# Substitutions in a nanobody designed against a bacterial pentapeptide repeat-containing protein

Target sequence: MKLENKKDTLTVSCSYLPNSTFQRCDLTGMKMNDVNLKGMEIKDANLSELVIDGAQIGGAYIKNIGLPPEGHPLYDPNNIVQSPLKFENCDLNNSKITNCNLSNMEIDGCNITGMKINGISIEDLLKEYNSK

Starting nanobody, numbered sequentially along the chain: QVQLVETGGGSVQAGDSLTLSCAASERSLSEYIIGWYRQVPGKEREPVAALRDYDGETNYADSVEGRFTISRDNAKNTMYLRMSSLKPEDTAVYYCAATETKNYAEWKIYWGQGTQVTVSS

Predicted starting complex, target first:
Amino acid sequence: MKLENKKDTLTVSCSYLPNSTFQRCDLTGMKMNDVNLKGMEIKDANLSELVIDGAQIGGAYIKNIGLPPEGHPLYDPNNIVQSPLKFENCDLNNSKITNCNLSNMEIDGCNITGMKINGISIEDLLKEYNSK
Amino acid sequence: QVQLVETGGGSVQAGDSLTLSCAASERSLSEYIIGWYRQVPGKEREPVAALRDYDGETNYADSVEGRFTISRDNAKNTMYLRMSSLKPEDTAVYYCAATETKNYAEWKIYWGQGTQVTVSS
Repeated sequence: MKLENKKDTLTVSCSYLPNSTFQRCDLTGMKMNDVNLKGMEIKDANLSELVIDGAQIGGAYIKNIGLPPEGHPLYDPNNIVQSPLKFENCDLNNSKITNCNLSNMEIDGCNITGMKINGISIEDLLKEYNSK
Repeated sequence: QVQLVETGGGSVQAGDSLTLSCAASERSLSEYIIGWYRQVPGKEREPVAALRDYDGETNYADSVEGRFTISRDNAKNTMYLRMSSLKPEDTAVYYCAATETKNYAEWKIYWGQGTQVTVSS
């Protein structure tokens, strides 16, 4: 099935649509409920205000997240700060964060057993700090 | 590869209006973020305006916002820059551009040959 140049709302339910593609589409406000999206690939997208709630995301690879950088045709020098992300009630064990801007990031109320920053045990640092 | 040809440049007086056109061939402009750039001799080429087709998102340089409008006619495969309230500072070579993006970290810009706009005081 092929849809081109449509200006309407798409509703799909109870369907088998593997390997579907969306390209150069305005899909603002899209809702996915009770879907199997294993292997979904999202590239070159504005996902501002994304909500993922109650999903299996094991093996997810998230990279190049941010606003259009300088040199991009949609770069806006008056809007260079992305709104913060929030992770809540997530199983992130054994995960890696590399080459990211984490300035002013806060981690609260989390299980940090075995957590390291640049090879340094965070549990050990906190024990040292708290033993004063 | 998309091919781009600008027309509509020329000499005008301060306060006048001028519309630049850019005809595309080999590929549809709907496949790109379309835009206009300008270059003053001895300076780097600078962005002026951009438009993404499918959602209408635009970006304008602060120096031209409110005076310049980017648009396109997909049936003619042509983009436009309508310039009003022109100032001597707007004197430059204007280039149309089509940007192919793969993600927010990778893009490639295809350029036209440029057209001269001269604004006399």

All structures and outcomes here were predicted by a model of the interface, and none was measured.

## Y54L + I109L

Y54L + I109L came out far behind the starting design in the prediction. The binder's Tyr54, in CDR2, had rested against target Arg24 and Cys25, while Ile109 in CDR3 only grazed target Gly71. No reliable complex emerged. Losing the broad aromatic face at 54 may have mattered more, though neither change was tested alone.

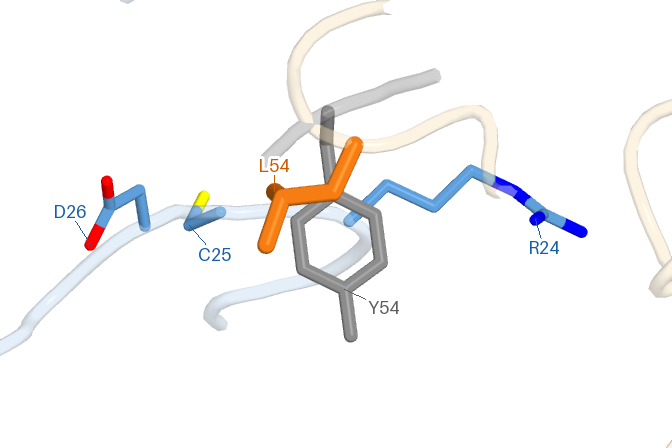
Y54L beside target Arg24, Cys25 and Asp26, with the old side chain gray, the new one orange and target residues blue. In every panel, a dashed line is a polar contact in that particular model; only those that persist from model to model count as bonds in the text.

## T99F + K102L

The calculation strongly disfavored T99F + K102L. In CDR3, Thr99 had lain against target Pro73, and Lys102 had brushed target Lys43 and Asp44. With both polar side chains made hydrophobic, the binder's placement became too uncertain to show which was responsible.

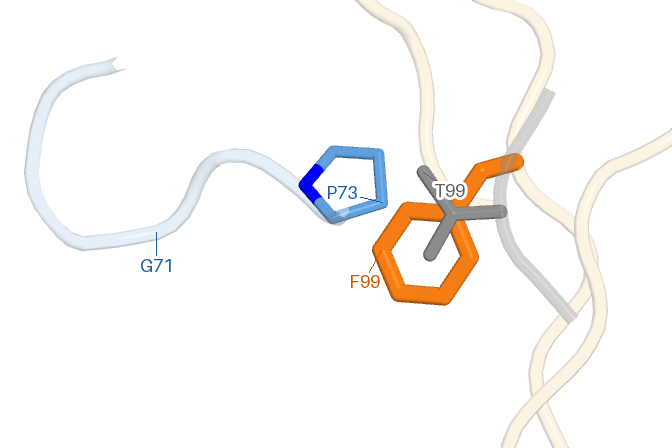
T99F with target Gly71 and Pro73.

## I33F + D55Y

With I33F + D55Y, the modelled interface deteriorated sharply. Ile33 in CDR1 had supplied a nonpolar surface for target Pro73 and Leu74, and Asp55 in CDR2 had met target Asp26. The bulky rings may have crowded these sites, but there was no dependable structure to check.

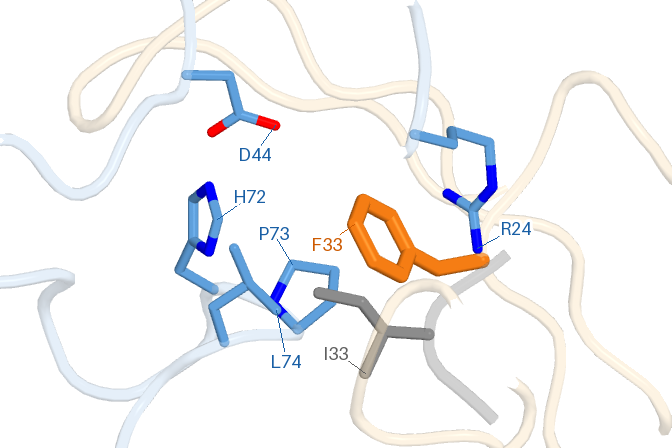
I33F among target Arg24, Asp44, His72, Pro73 and Leu74.

## A50T + T101R

A50T + T101R was computed to be highly unfavorable. Ala50 in CDR2 had touched target Pro73, and Thr101 in CDR3 had hydrogen-bonded to target Asp44. Arginine can pair with aspartate, but it reaches much farther than threonine, and this variant found no convincing fit.

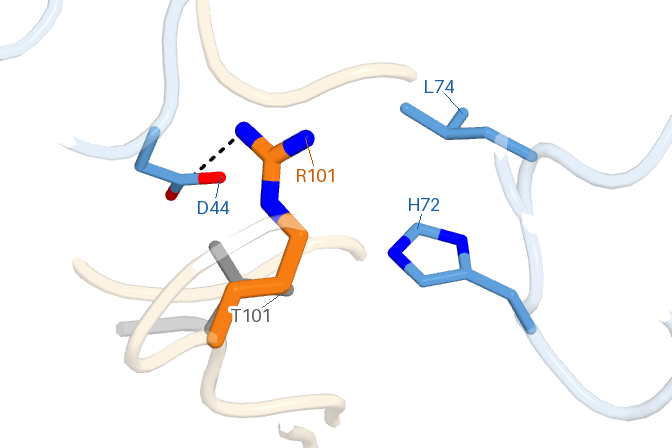
T101R near target Asp44, His72 and Leu74.

## Y54Q + N103Q

Y54Q + N103Q also fell far behind in the prediction, leaving the binding geometry unresolved. Flexible, polar glutamine replaced the ring that had covered target Arg24 and Cys25. Since CDR3's Asn103 had only skimmed target Asp44 and Asn64, suspicion again fell on position 54.

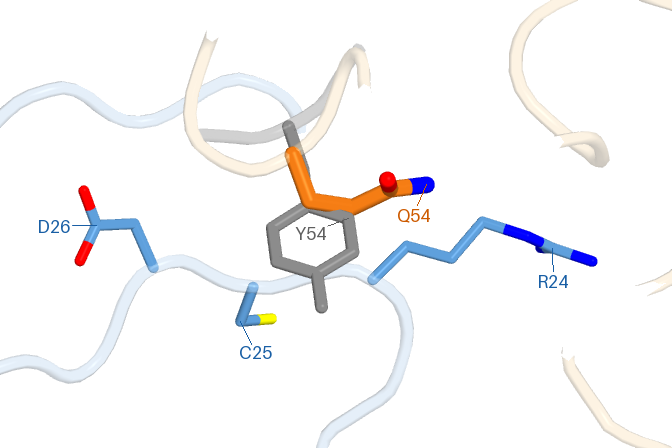
Y54Q overlaid on the parent's pose, beside target Arg24, Cys25 and Asp26.

## R52N + T99I

R52N + T99I was heavily disfavored by the calculation. Arg52 in CDR2 had leaned on target Leu74, next to Thr99's contact with target Pro73. Asparagine lacks arginine's long aliphatic stem and may have left the leucine uncovered, although the model could not place this variant with confidence.

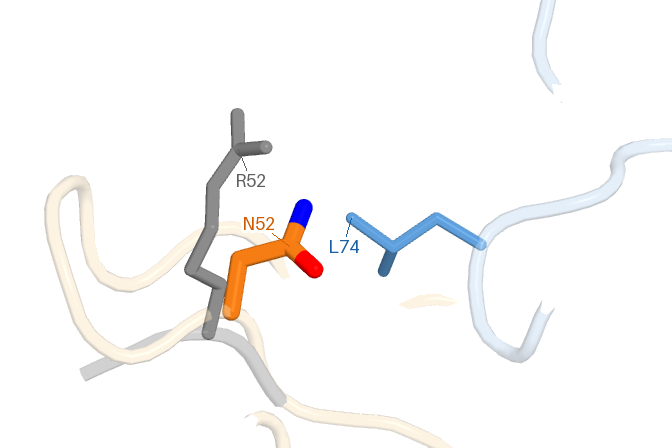
R52N overlaid on the parent's pose, with target Leu74.

## E57Y + T101G

For E57Y + T101G, the modelled interface deteriorated. Tyr57 in CDR2 contacted target Leu74 just as glutamate had. Gly101 gave up the hydrogen bond to target Asp44 and bonded through its backbone to target His72, while the backbone of binder Lys102 picked up Asp44.

Binder Tyr104 gained target Gly66 but lost Pro68 and His72, and binder Trp107 lost its hydrogen bond to the backbone of target Gly71. Flexible glycine may have let CDR3 shift, at a cost that the new contacts, including binder Tyr54 on target Asp26, did not repay.

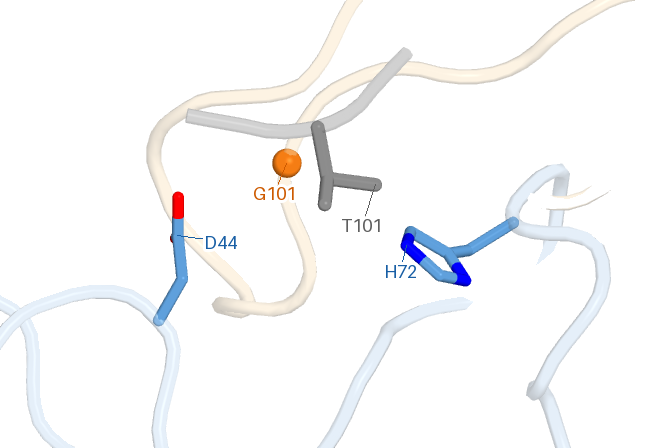
T101G with target Asp44 and His72.

## R52Y + Y104F

R52Y + Y104F came out far behind in the prediction, with no trustworthy docking arrangement. A rigid ring replaced the flexible arginine over target Leu74. Meanwhile CDR3's Tyr104, which had nestled against target Ala45, Pro68 and His72, lost only its hydroxyl. The change at 52 was chemically more drastic, but the pair could not be separated.

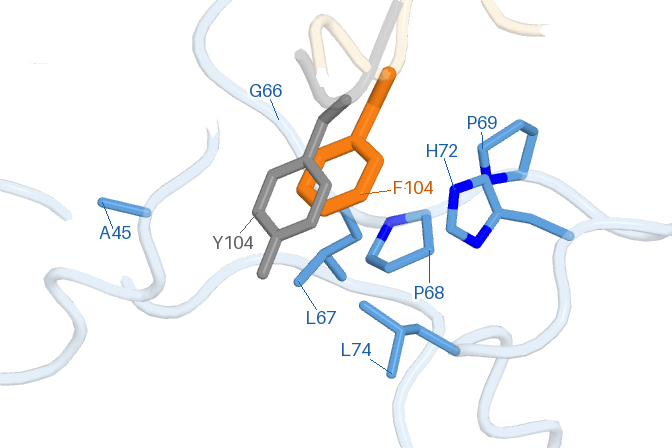
Y104F amid target Ala45, Gly66, Leu67, Pro68, Pro69, His72 and Leu74.

## I33N + T101G

The calculation judged I33N + T101G very unfavorable and settled on no clear complex. Gly101 had still allowed docking alongside Tyr57, which pointed toward Asn33. A polar amide was probably a poor replacement for isoleucine against the nonpolar Pro73 and Leu74 of the target.

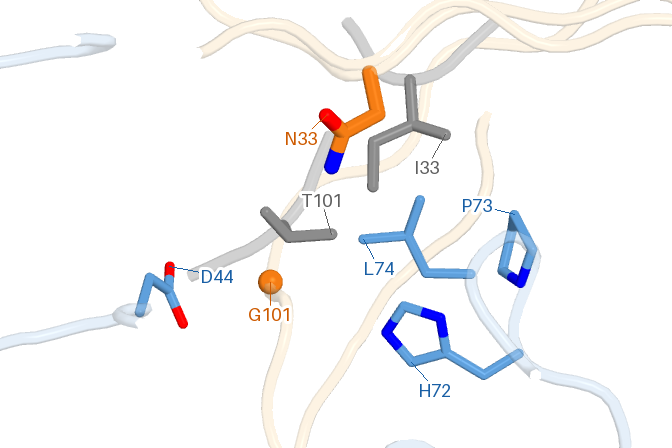
I33N + T101G with target Asp44, His72, Pro73 and Leu74.

## Y54H + Y104W

Y54H + Y104W was computed to be unfavorable. His54 stayed on target Arg24 and Cys25, suggesting that another flat ring could fill that role. Trp104 kept target Pro68 and His72, traded Ala45 for Gly66 and hydrogen-bonded to the Gly66 backbone. These contacts did not explain the decline.

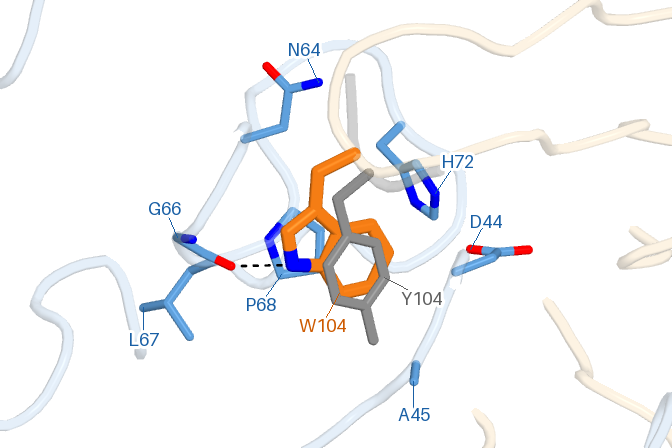
Y104W with target Asp44, Ala45, Asn64, Gly66, Leu67, Pro68 and His72.

## D55R + W107H

The prediction put D55R + W107H behind the parent sequence. Arg55 left target Asp26 for a hydrogen bond to the backbone of target Asp44. In CDR3, His107 preserved tryptophan's hydrogen bond to the target's Gly71 backbone and its contact with His72, but the smaller ring no longer covered Pro69 or Gly71.

Binder Ser30, Arg52 and Tyr54 gained polar links to target Arg24, Asp44 and Asn5, respectively. However, Tyr54 lost target Cys25, and binder Tyr104 lost target Pro68 and His72. The lost packing seemingly outweighed the new bonds.

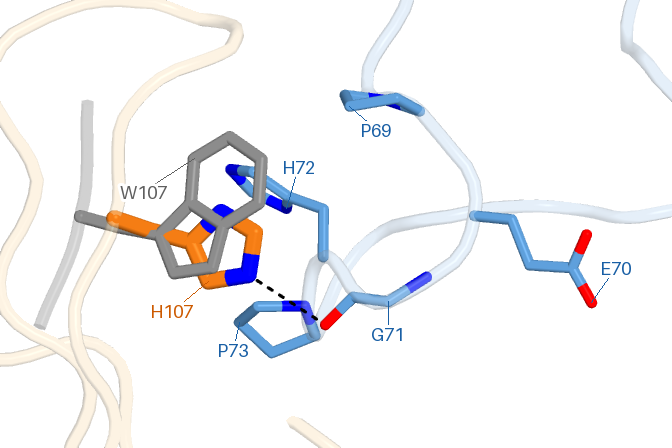
W107H along the target loop from Pro69 to Pro73.

## S30R + D55G

S30R + D55G was disfavored by the calculation. In CDR1, Ser30 had scarcely reached target Arg24, whereas Arg30 hydrogen-bonded to it through its own backbone. Binder Arg52 also gained a salt bridge to target Asp44. Gly55, though, all but lost target Asp26, and removing that side chain may have cost more than these links supplied.

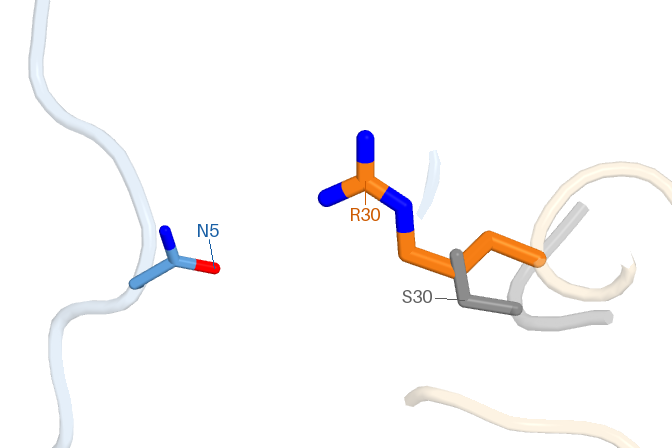
S30R near target Asn5.

## E31K + D55E

The modelled interface deteriorated badly with E31K + D55E. Glu31 in CDR1 had lain against target Arg24, while Lys31 made a backbone hydrogen bond there and brought a positive charge near another, a plausible penalty. The longer Glu55 kept only a glancing contact with target Asp26, and binder Tyr54 slipped off target Cys25.

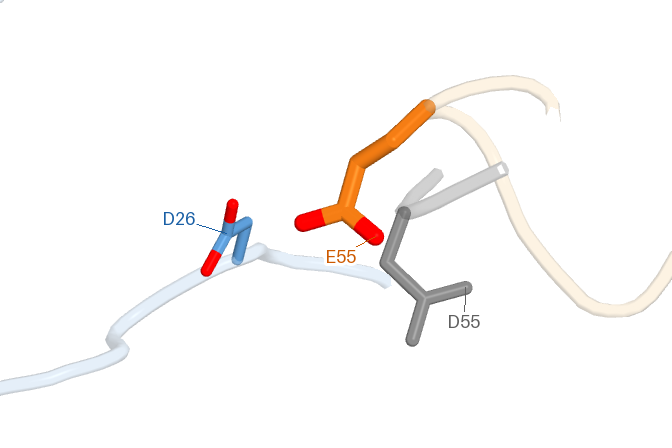
D55E beside target Asp26.

## S30R + N59R

S30R + N59R came out ahead in the prediction and became the parent sequence. Asn59 in CDR2 had hydrogen-bonded to the backbone of target Tyr75. Arg59 kept that bond, lay along target Leu74 and Asp76, and formed a salt bridge with Asp76. Arginine's nonpolar stem and charged tip seemed well matched to this hydrophobic and acidic patch.

Arg30 now hydrogen-bonded to target Asn5, and binder Tyr54 extended onto target Asp26. S30R had not been enough alongside D55G, but its share of this gain was not isolated.

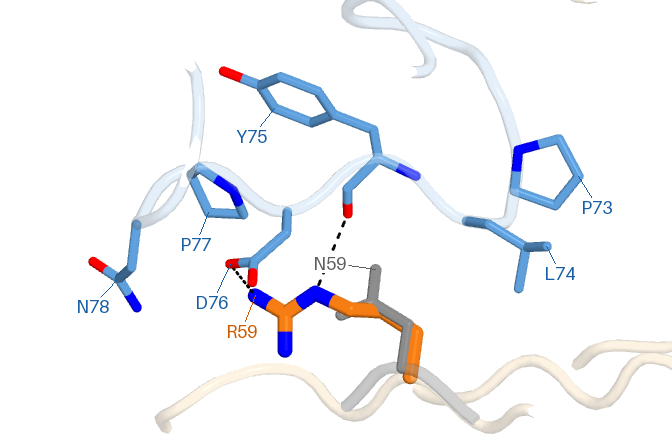
N59R against the target stretch from Pro73 to Asn78.

## R30T + R52E

Against the new parent, R30T + R52E was computed to be strongly unfavorable, and no credible pose remained. Threonine shortened the side chain that had reached target Asn5. Glutamate replaced the arginine on target Leu74, possibly adding repulsion from target Asp44. Since a small residue at 30 had docked in the starting design, position 52 was the likelier cause.

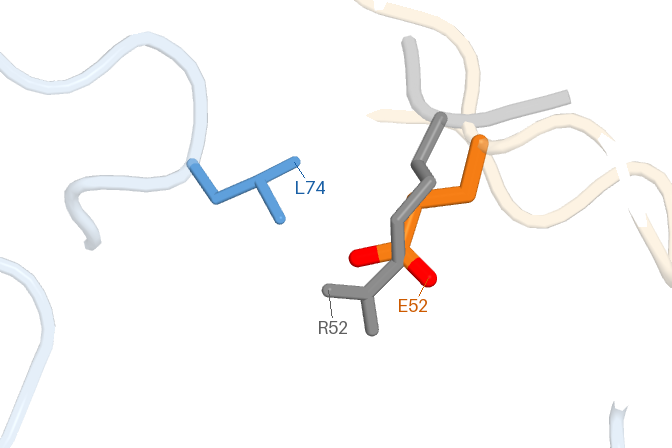
R52E with target Leu74.

## Y54F + T99F

Y54F + T99F trailed the parent in the prediction. Phe54 retained target Arg24, Cys25 and Asp26, and Phe99 sat on target Pro73, so a ring at 99 could be accommodated in this background. Binder Glu57 picked up target Leu74, but binder Trp107 lost its hydrogen bond to the target's Gly71 backbone. The extra bulk at 99 may have nudged CDR3.

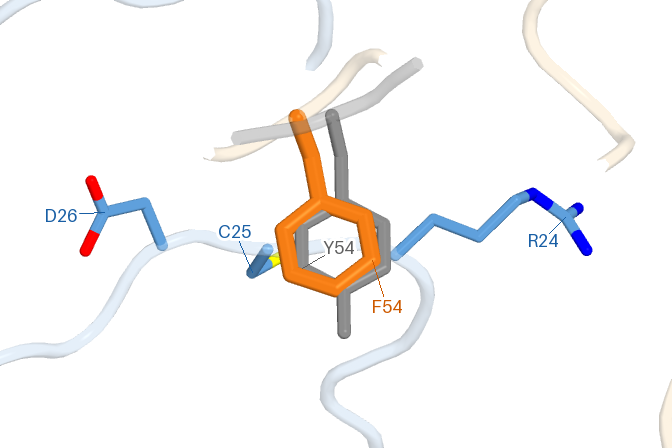
Y54F against target Arg24, Cys25 and Asp26.

## R59N + E100T

The calculation disfavored R59N + E100T. Restored Asn59 touched target Leu74 and kept the bond to the Tyr75 backbone, but lost Asp76 and the salt bridge. Position 100 in CDR3 made no consistent contact with either side chain.

Binder Tyr54 also left target Asp26, and the hydrogen bond to target Asp44 passed from binder Thr101 to the backbone of Asn103. The result supported a role for Arg59, although E100T could have altered the loop.

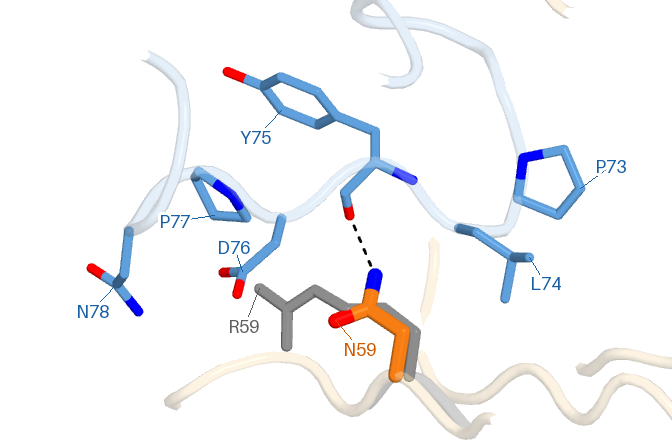
R59N beside the target stretch from Pro73 to Asn78.

## Y104F + A105V

With Y104F + A105V, the modelled interface improved, and both substitutions were kept. In the parent, Tyr104 had rested on target Pro68 alone, whereas Phe104 spread across target Gly66, Leu67, Pro68 and Pro69. Shedding the hydroxyl may have let the ring settle along this largely nonpolar loop, a benefit that R52Y could have masked earlier. Its CDR3 neighbor Val105 met target Asn64 as alanine had, with more nonpolar surface, and may have contributed too.

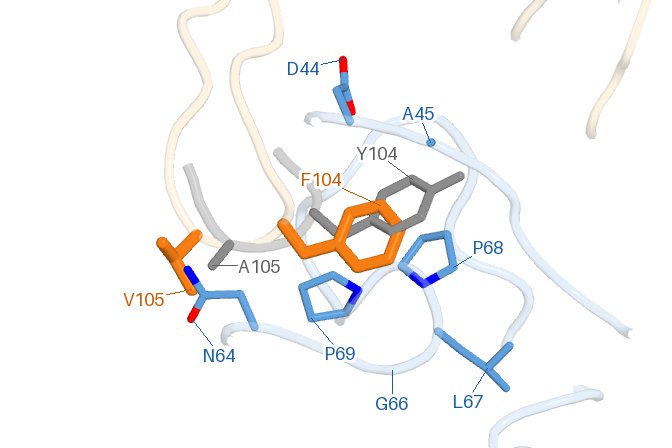
Y104F + A105V with target Asp44, Ala45, Asn64 and Gly66 through Pro69.

## The resulting design

The best design carried S30R + N59R + Y104F + A105V. It came out far ahead of the start in the prediction, with a confidently modelled interface.

Final sequence: QVQLVETGGGSVQAGDSLTLSCAASERSLREYIIGWYRQVPGKEREPVAALRDYDGETRYADSVEGRFTISRDNAKNTMYLRMSSLKPEDTAVYYCAATETKNFVEWKIYWGQGTQVTVSS

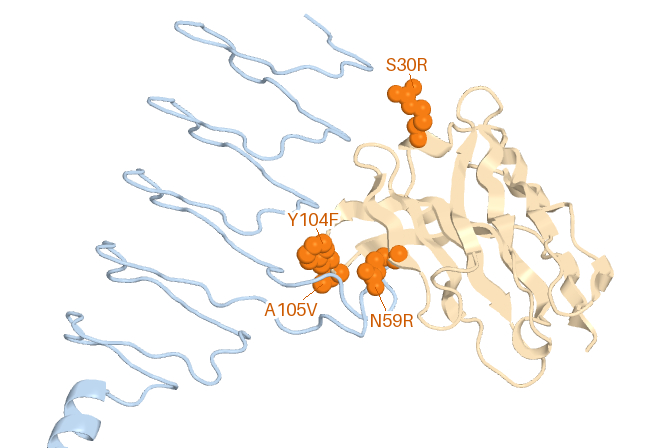
The whole final complex, with the target pale blue, the binder pale orange and the side chains that differ from the start as orange spheres.

## What this target wants from a binder

The predictions favored close packing along the target's proline-rich loop from Gly66 to Leu74. On the binder, that meant phenylalanine at 104 and tryptophan at 107, whose large ring also hydrogen-bonded to the target's Gly71 backbone. Nonpolar Ile33, compact Ala50 and Thr99, and long Arg52 covered target Pro73 and Leu74, while Val105 met target Asn64.

Around this core, the calculation favored polar partners of suitable reach: Arg59 for target Asp76, Thr101 for Asp44, Arg30 for Asn5 and framework Asp62 for Asn78. The target's Arg24 to Asp26 patch was best served by a flat ring at binder position 54, preferably tyrosine, with Glu31 and Asp55.

The predictions argued against replacing Ile33, Arg52, Asp55 or Thr101, removing the ring at 54, enlarging 99, shrinking 107 or placing a positive charge at 31. Because substitutions came in pairs, each preference remains an inference. Overall, new hydrogen bonds did not rescue variants that lost packing, and the favored variants extended their contacts while keeping the core in place.